The target is a Ccm domain-containing protein from an unclassified Escherichia.

Target sequence: MENRNSANETGTDSTVIASDVVFDGNINSNKQIYIYGCVNGNVIAKDGLVKIMRNGVVEGNITSRELIVDGNIKGHCQSDSVDIYENGRLDGTLVYISLSIKKGGVFTGKAEVLTQAPVKQKIVELKSESVTVVPEKCASREKR

Starting minibinder sequence: SNSEEAARSLFEFFISILRKMKKEEPEITEEVFQQVKDRFVKFMREIGLNPDELEWDEEIQKILNQ

Predicted complex (target, then binder):
């Protein structure tokens, strides 16, 4: 743990809930939160990452900039970017700007995508007749 | 109570999105914000959260006026 030296940069401000922990309460961090165990409550990493590890479980509300689900979530999640991995299970509600679900991952529930005004749809850059494709300017992952 | 916390959390997230929209499109109108609000409110009701005690109008005006 000591690397002491410099202030905080390597102090990788990660929060880890170990696999044998059952935590009841709220977790609030500006950085990364890794959950191997069980959390009942709110998990907030406003400008950071929440990652639910393969055997991790969260029941409650999650707000973060990035959410990676490789374990189980039941509750309300809102994140700019959500990635559900092969073992990930999210049951509940999901509000997101970008969502990726790998083969095997499962989302069950209701979701709302929050795309900002359709700035992306407007960048259908014809780049010289890329007639090869019909641009769908509504999708946030659309890029050409 | 848990429901109230969830509603507040989702509200704060929505408000942060509106702030980003205003920053990227400074000429965005109140009508657009009201349309976005209507979608958020509808979604909150669909998932069983109560949007009625949240400060929508106050926060929207703050964002529009900077």
């Amino acid at each position: 743990m000591e690397n002491r030296n410099s202030a905080n940069e390597t102090g990788t401000d990660s929060t880890v809930i170990a696999s044998d922990v059952v935590f009841d309460g709220n977790i609030n961090s500006n950085k990364q939160i890794y959950i191997y165990g069980c959390v009942n409550g709110n998990v907030i990493a406003k400008d950071g990452l929440v990652k639910i590890m393969r055997n991790g479980v969260v029941e409650g509300n999650i707000t973060s900039r990035e959410l990676i689900v490789d374990g189980n979530i039941k509750g309300h999640c809102q994140s700019d970017s959500v990635d559900i991995y092969e073992n990930g299970r999210l049951d509940g509600t999901l509000v997101y700007i970008s969502l990726s679900i790998k083969k095997g991952g499962v989302f069950t529930g209701k979701a709302e995508v929050l795309t900002q005004a359709p700035v992306k749809q407007k960048i259908v850059e014809l780049k010289s007749e890329s007639v090869t494709v019909v641009p769908e300017k509504c999708a946030s992952r659309e890029k050409r | 109570s848990n429901s109230e916390e969830a509603a507040r959390s989702l509200f704060e997230f929505f408000i942060s999105i509106l702030r980003k929209m205003k920053k990227e499109e400074p000429e965005i109108t109140e009508e657009v914000f009201q349309q976005v609000k209507d979608r958020f409110v509808k979604f909150m009701r669909e998932i069983g959260l109560n949007p009625d005690e949240l400060e929508w109008d106050e926060e929207i005006q703050k964002i529009l006026n900077q």

All structures and binding effects described here are computational predictions, and none comes from experimental measurement.

## Variant 1: positions 10 and 17

Mutating leucine 10 to arginine and isoleucine 17 to arginine, both in the binder's first helix, is computed to be unfavorable. Long, charged side chains replace aliphatic ones, but neither the starting design nor the variant is placed reliably on the target, so no contact explains the result. The starting design remains the parent, the best design so far.

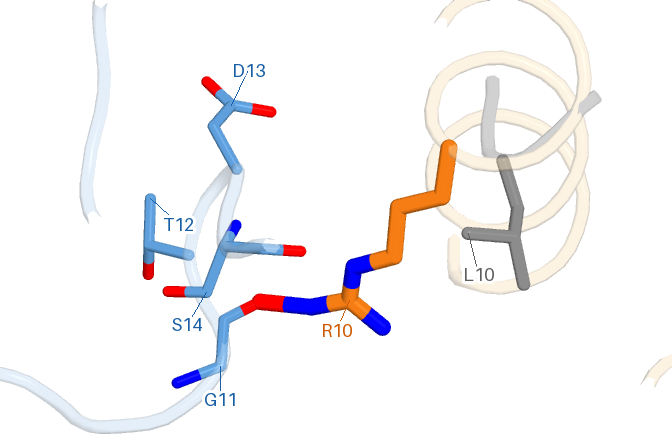
Leucine 10 to arginine near target Gly11, Thr12, Asp13 and Ser14, with the parent overlaid on the variant's pose, the old side chain gray, the new one orange and target residues blue. Here and below, any dashes link polar atoms that lie close in one sampled model; the description keeps to bonds found in a majority of the models.

## Variant 2: position 43

Changing phenylalanine 43 to lysine, in the second helix, gives a predicted loss. The binding geometry is still uncertain, although exchanging an aromatic ring for a flexible, charged chain may remove useful nonpolar surface.

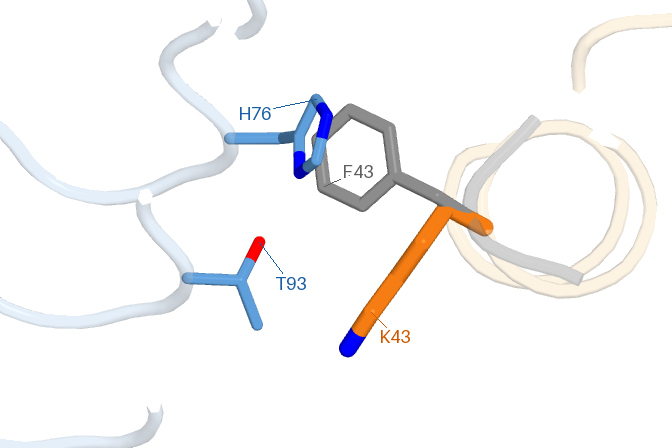
Phenylalanine 43 to lysine near target His76 and Thr93, with the parent overlaid on the variant's pose.

## Variant 3: position 13

The mutation of phenylalanine 13 to histidine is disfavored by the calculation. Histidine keeps a ring at this first-helix site but is smaller and more polar. Without a dependable model of either complex, the loss cannot be traced to an interaction.

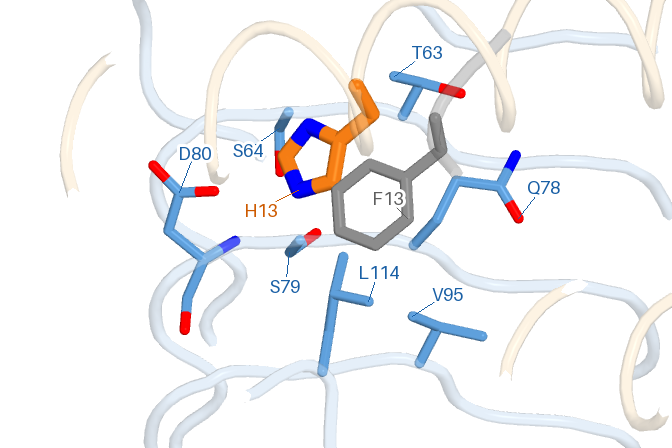
Phenylalanine 13 to histidine among target Gln78, Ser79, Asp80, Val95 and Leu114.

## Variant 4: position 43

Mutating phenylalanine 43 to serine is predicted to diminish binding. Again no placement is trustworthy. Since small, neutral serine loses ground as lysine does, the missing phenyl ring is a likelier shared cause than charge.

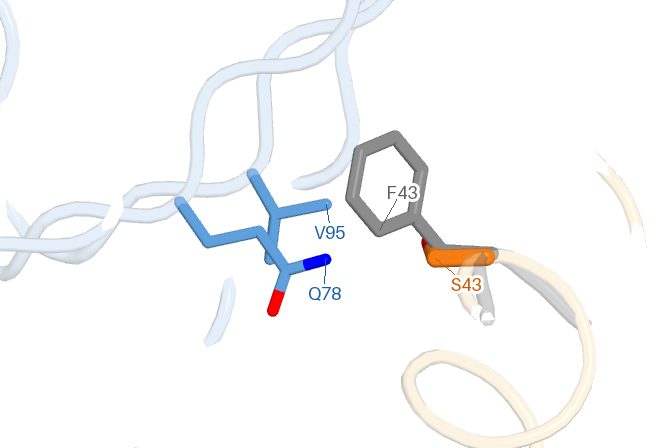
Phenylalanine 43 to serine near target Gln78 and Val95, with the parent superposed on the variant's pose.

## Variant 5: position 43

Changing phenylalanine 43 to arginine is expected to reduce affinity. The contacts remain unresolved, but the result is consistent with a preference for a hydrophobic side chain here.

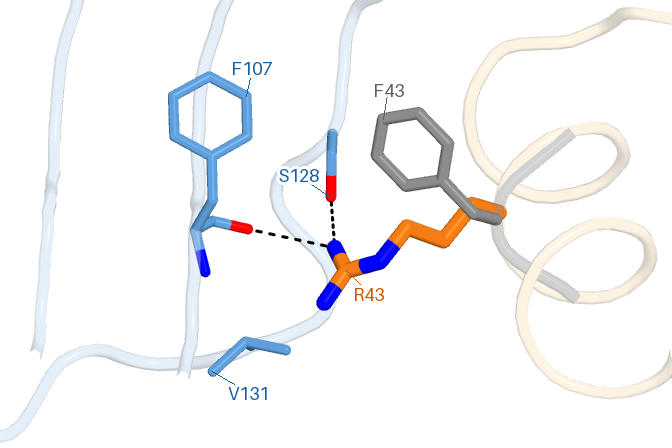
Phenylalanine 43 to arginine near target Phe107, Ser128 and Val131, with the parent aligned to the variant's pose.

## Variant 6: positions 13 and 43

Together, phenylalanine 13 to glutamine and phenylalanine 43 to tyrosine are computed to be unfavorable. Both add polarity, one replacing a ring with an amide and the other adding a hydroxyl. Their effects cannot be separated, and the complex remains poorly defined. The starting design is still the parent.

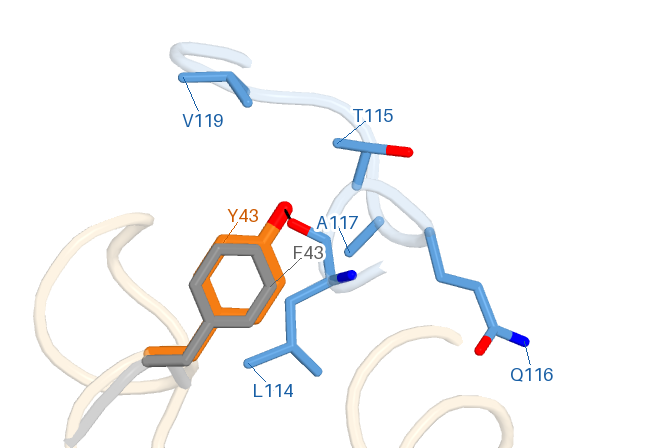
Phenylalanine 43 to tyrosine near target Leu114, Thr115 and Gln116, with the parent overlaid on the variant's pose.

## Variant 7: position 10

Mutating leucine 10 to tyrosine is predicted to boost binding greatly. The binder, previously unsettled, now takes a well-defined position against the target's strands. Its Tyr10 rests against target His76, Cys77, Gln78 and Val95, and hydrogen bonds to the backbone of Cys77 and to the backbone and side chain of Thr93. Its own backbone bonds to target Gln78.

A ring tipped with a hydroxyl plausibly suits this partly polar patch, pairing nonpolar contact with hydrogen bonds that a leucine side chain cannot make, though this need not be the only way to seat the helix. The variant becomes the parent.

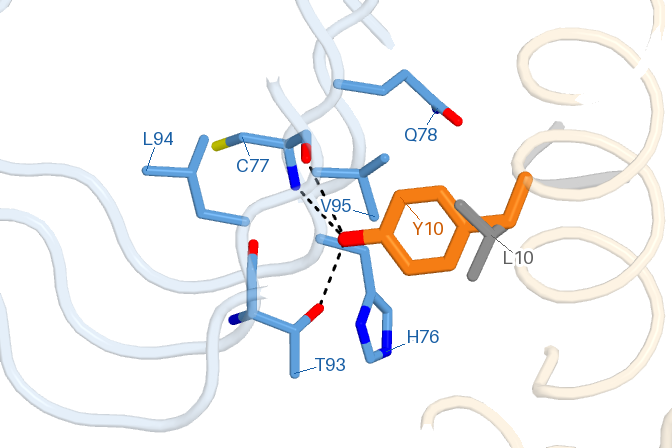
Leucine 10 to tyrosine among target His76, Cys77, Gln78, Thr93 and Val95.

## Variant 8: positions 21 and 40

Combining methionine 21 to leucine with phenylalanine 40 to valine produces a large predicted loss. In the first helix, Met21 lies against target Thr115 and Gln116, whereas leucine retains only Gln116. In the second, Phe40 covers target Val95 and Leu114, whereas valine just grazes Leu114. Binder Ser9 also loses its hydrogen bond to target Gln78, and binder Tyr10 parts from target Cys77. The shorter side chains probably leave the interface underpacked, but neither can be blamed alone.

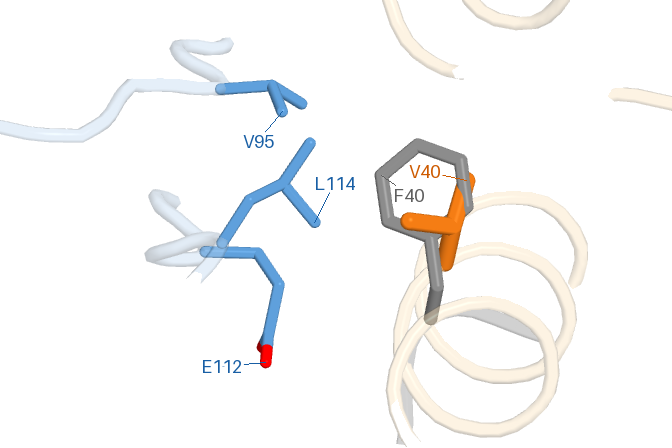
Phenylalanine 40 to valine beside target Val95, Glu112 and Leu114.

## Variant 9: position 39

The change of arginine 39 to lysine is strongly disfavored by the calculation. From the second helix, Arg39 forms a salt bridge with target Glu112 and a hydrogen bond to the backbone of target Val113. With lysine, the binder can no longer be placed reliably. Because the charge is conserved, the reach and hydrogen-bonding geometry of the guanidinium group appear to matter.

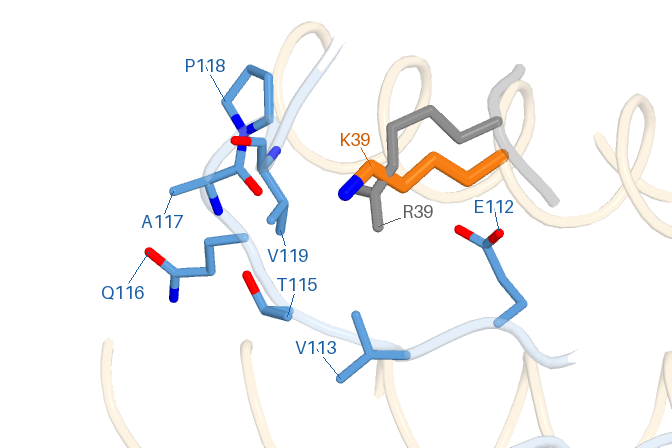
Arginine 39 to lysine near target Glu112, Val113 and Thr115, with the variant overlaid on the parent's pose.

## Variant 10: position 47

Mutating isoleucine 47 to histidine is expected to reduce affinity sharply. Ile47, in the second helix, sits against target Thr93 and Lys110, while the variant has no well-defined binding mode. These polar target residues also offer a methyl group and a hydrocarbon stem, which may suit isoleucine better than a flat, polar ring.

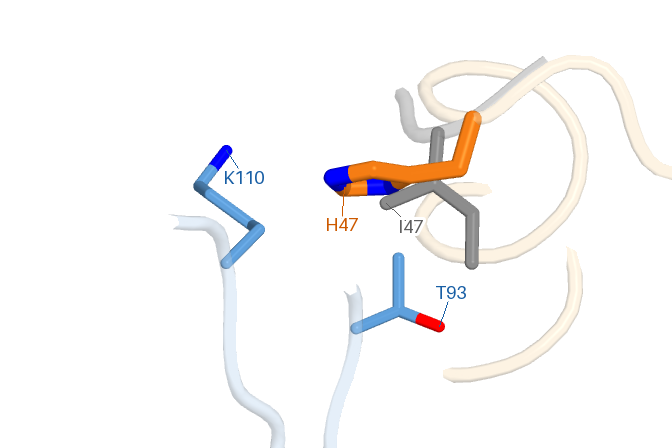
Isoleucine 47 to histidine beside target Thr93 and Lys110.

## Variant 11: position 36

Changing valine 36 to leucine yields a predicted gain. This second-helix residue makes only glancing contact with target Leu114 and Thr115 as valine, and with Thr115 alone as leucine, so the contacts do not explain the improvement. Leucine's greater helix propensity may contribute. Leu36 joins Tyr10 in the new parent.

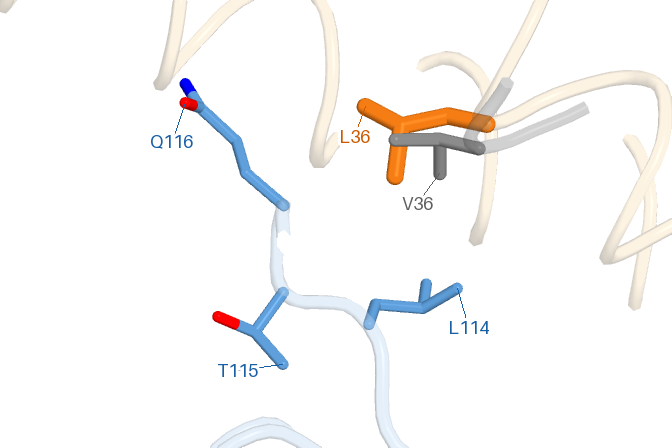
Valine 36 to leucine near target Leu114, Thr115 and Gln116.

## Variant 12: position 6

The mutation of alanine 6 to isoleucine is computed to be favorable. Either residue meets target His76 from early in the first helix, but the larger side chain probably covers more of the ring. One turn away, binder Ser9 gains a hydrogen bond to target Asn61, suggesting a small adjustment of the helix. Ile6 is carried forward.

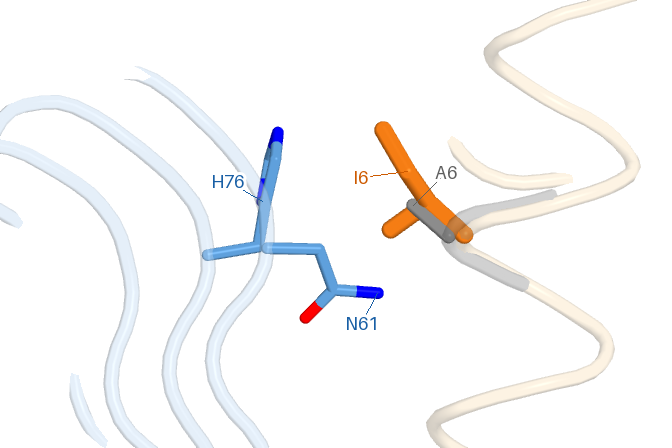
Alanine 6 to isoleucine beside target Asn61 and His76.

## Variant 13: position 47

Mutating isoleucine 47 to leucine is predicted to diminish binding markedly. Leucine still contacts target Thr93 and Lys110, and the differences appear elsewhere. Binder Tyr10 gains a hydrogen bond to target His76, but loses its packing against Cys77 and its bonds to the backbones of Cys77 and Thr93. As the two side chains are isomers, shape is the likely cause: moving the branch point may alter how the whole binder sits.

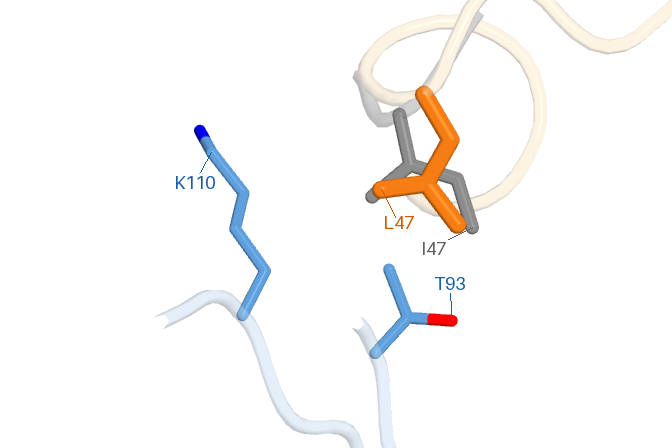
Isoleucine 47 to leucine beside target Thr93 and Lys110.

## Variant 14: position 43

On its own, phenylalanine 43 to tyrosine gives a large predicted loss. Both rings lie against target Val95, Lys110, Ala111 and Glu112, and tyrosine adds hydrogen bonds to the backbones of target Leu94 and Lys110. However, binder Tyr10 loses its hold on target Cys77 and on the backbone of Thr93. Accommodating the hydroxyl may cost more in desolvation and displacement than its bonds repay, in keeping with the other polar replacements of Phe43.

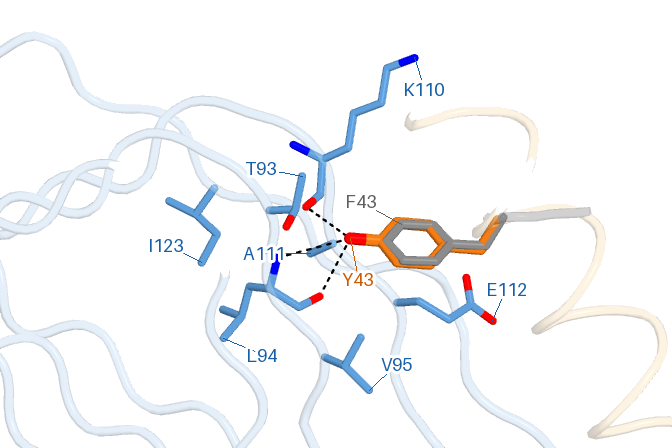
Phenylalanine 43 to tyrosine among target Leu94, Val95, Lys110, Ala111 and Glu112.

## Variant 15: position 9

Changing serine 9 to histidine is computed to be highly unfavorable. Serine hydrogen bonds to target Asn61 and Gln78, whereas histidine merely brushes target Asn42, Ile44 and Gln78. The neighboring binder Tyr10 also loses its packing and hydrogen bond with target Cys77. The ring seems too bulky for a site where a short hydroxyl fits between amide side chains.

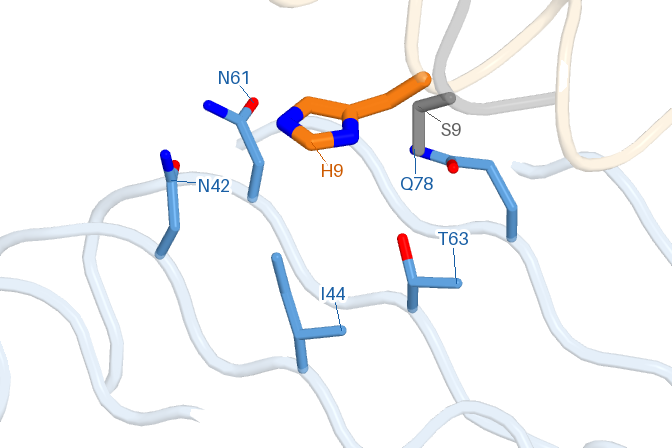
Serine 9 to histidine near target Asn42, Ile44, Asn61 and Gln78.

## Variant 16: position 13

The mutation of phenylalanine 13 to leucine is heavily disfavored by the calculation. In the parent, the ring nestles among target Gln78, Ser79, Val95 and Leu114, and with leucine the binder's placement becomes uncertain. Hydrophobicity alone thus seems insufficient. Taken with the earlier histidine variant, this suggests a need for a large, nonpolar aromatic ring.

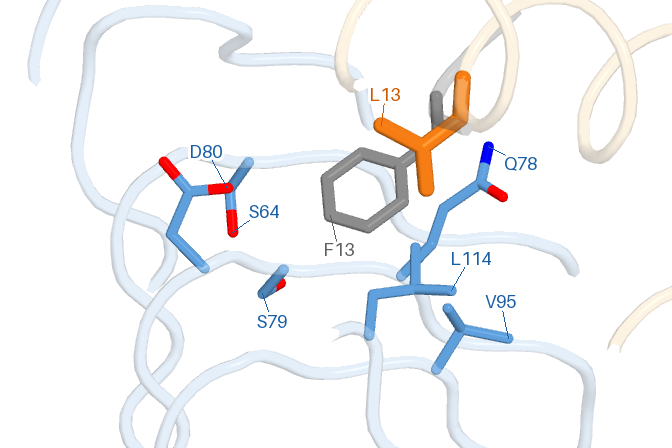
Phenylalanine 13 to leucine among target Gln78, Ser79, Val95 and Leu114.

## Variant 17: position 14

Mutating phenylalanine 14 to threonine is expected to reduce affinity. Threonine preserves this first-helix position's contact with target Leu114, but binder Phe40 loses its own contact with that residue. Phe14 may therefore help brace the nonpolar cluster between the helices, a role for which threonine would be too small.

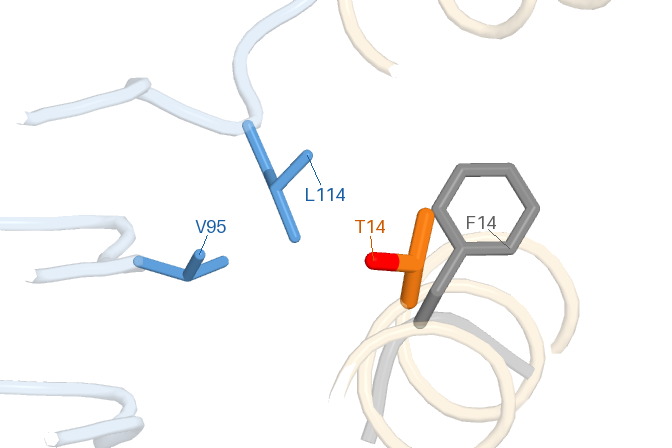
Phenylalanine 14 to threonine near target Val95 and Leu114.

## Variant 18: position 9

Changing serine 9 to lysine brings a predicted loss. The hydrogen bonds to target Asn61 and Gln78 give way to marginal contacts with those residues and with target Asn42 and Ile44, and binder Tyr10 no longer rests against target Cys77. Like histidine, lysine appears too large to reproduce serine's close polar fit. The parent is unchanged.

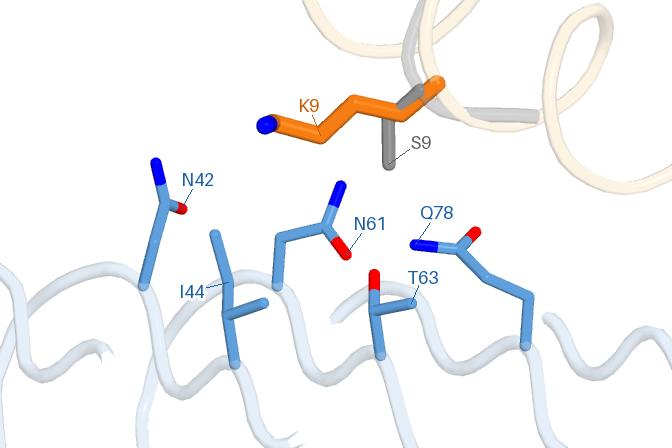
Serine 9 to lysine near target Asn42, Ile44, Asn61 and Gln78.

## Variant 19: positions 10 and 36

Pairing tyrosine 10 to glycine with leucine 36 to methionine is predicted to boost binding. Glycine gives up the tyrosine's packing and hydrogen bonds, keeping only a faint contact with target Gln78. Met36 settles against target Thr115 and Gln116, where leucine scarcely reaches Thr115. Binder Ser9 loses its bond to target Asn61, but its backbone now bonds to Gln78.

Methionine's length may improve the fit to the target loop, while glycine may let the first helix approach the strands more closely. Neither mutation is tested alone, so the gain belongs to the pair, and Tyr10 is evidently dispensable in this setting. Both mutations are retained.

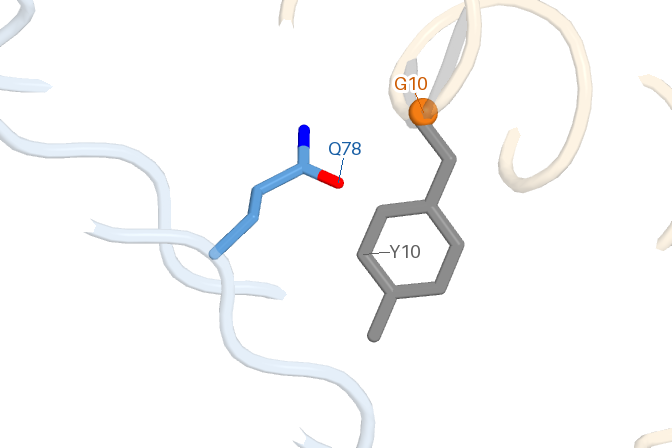
Tyrosine 10 to glycine beside target Gln78, with the parent overlaid on the variant's pose.

## What the predictions favor

Variant 19 is the best design overall, with a confidently modelled interface and a large predicted gain over the start. Its net mutations are alanine 6 to isoleucine, leucine 10 to glycine and valine 36 to methionine.

Final minibinder sequence: SNSEEIARSGFEFFISILRKMKKEEPEITEEVFQQMKDRFVKFMREIGLNPDELEWDEEIQKILNQ

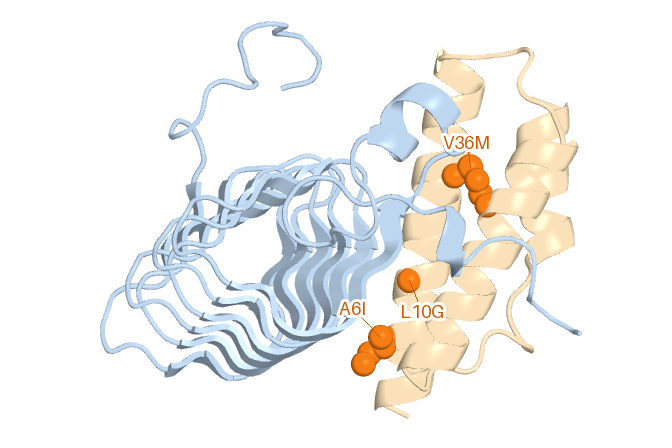
The whole final complex, with the target pale blue, the binder pale orange and the side chains that differ from the start as orange spheres.

The predictions favor a binder whose two helices lay a nonpolar, largely aromatic face across the target's strands around Val95 and Leu114. Binder Phe13, Phe14, Phe40 and Phe43 supply this face, although the evidence for Phe40 comes from a paired mutation. At its margins, isoleucine is preferred at position 47, against target Thr93 and Lys110, and at position 6, against target Asn61 and His76. Longer nonpolar side chains suit position 36, where methionine joins binder Met21 and Val32 around target Gln116. Binder Ile17 extends the packing to target Ile97.

Among polar residues, the calculations favor a small serine at position 9, bonded to target Gln78, and arginine at position 39, paired with target Glu112. The final model also links binder Lys20 to target Asp80 and binder Glu25 to target Gln116, though no variant tests these. Position 10 admits different solutions: tyrosine, or glycine when accompanied by Met36.

The changes to avoid, on these predictions, are polar or smaller residues in the aromatic face, bulk at position 9, and seemingly conservative swaps that alter shape, such as lysine at 39, tyrosine at 43 and leucine at 13 or 47.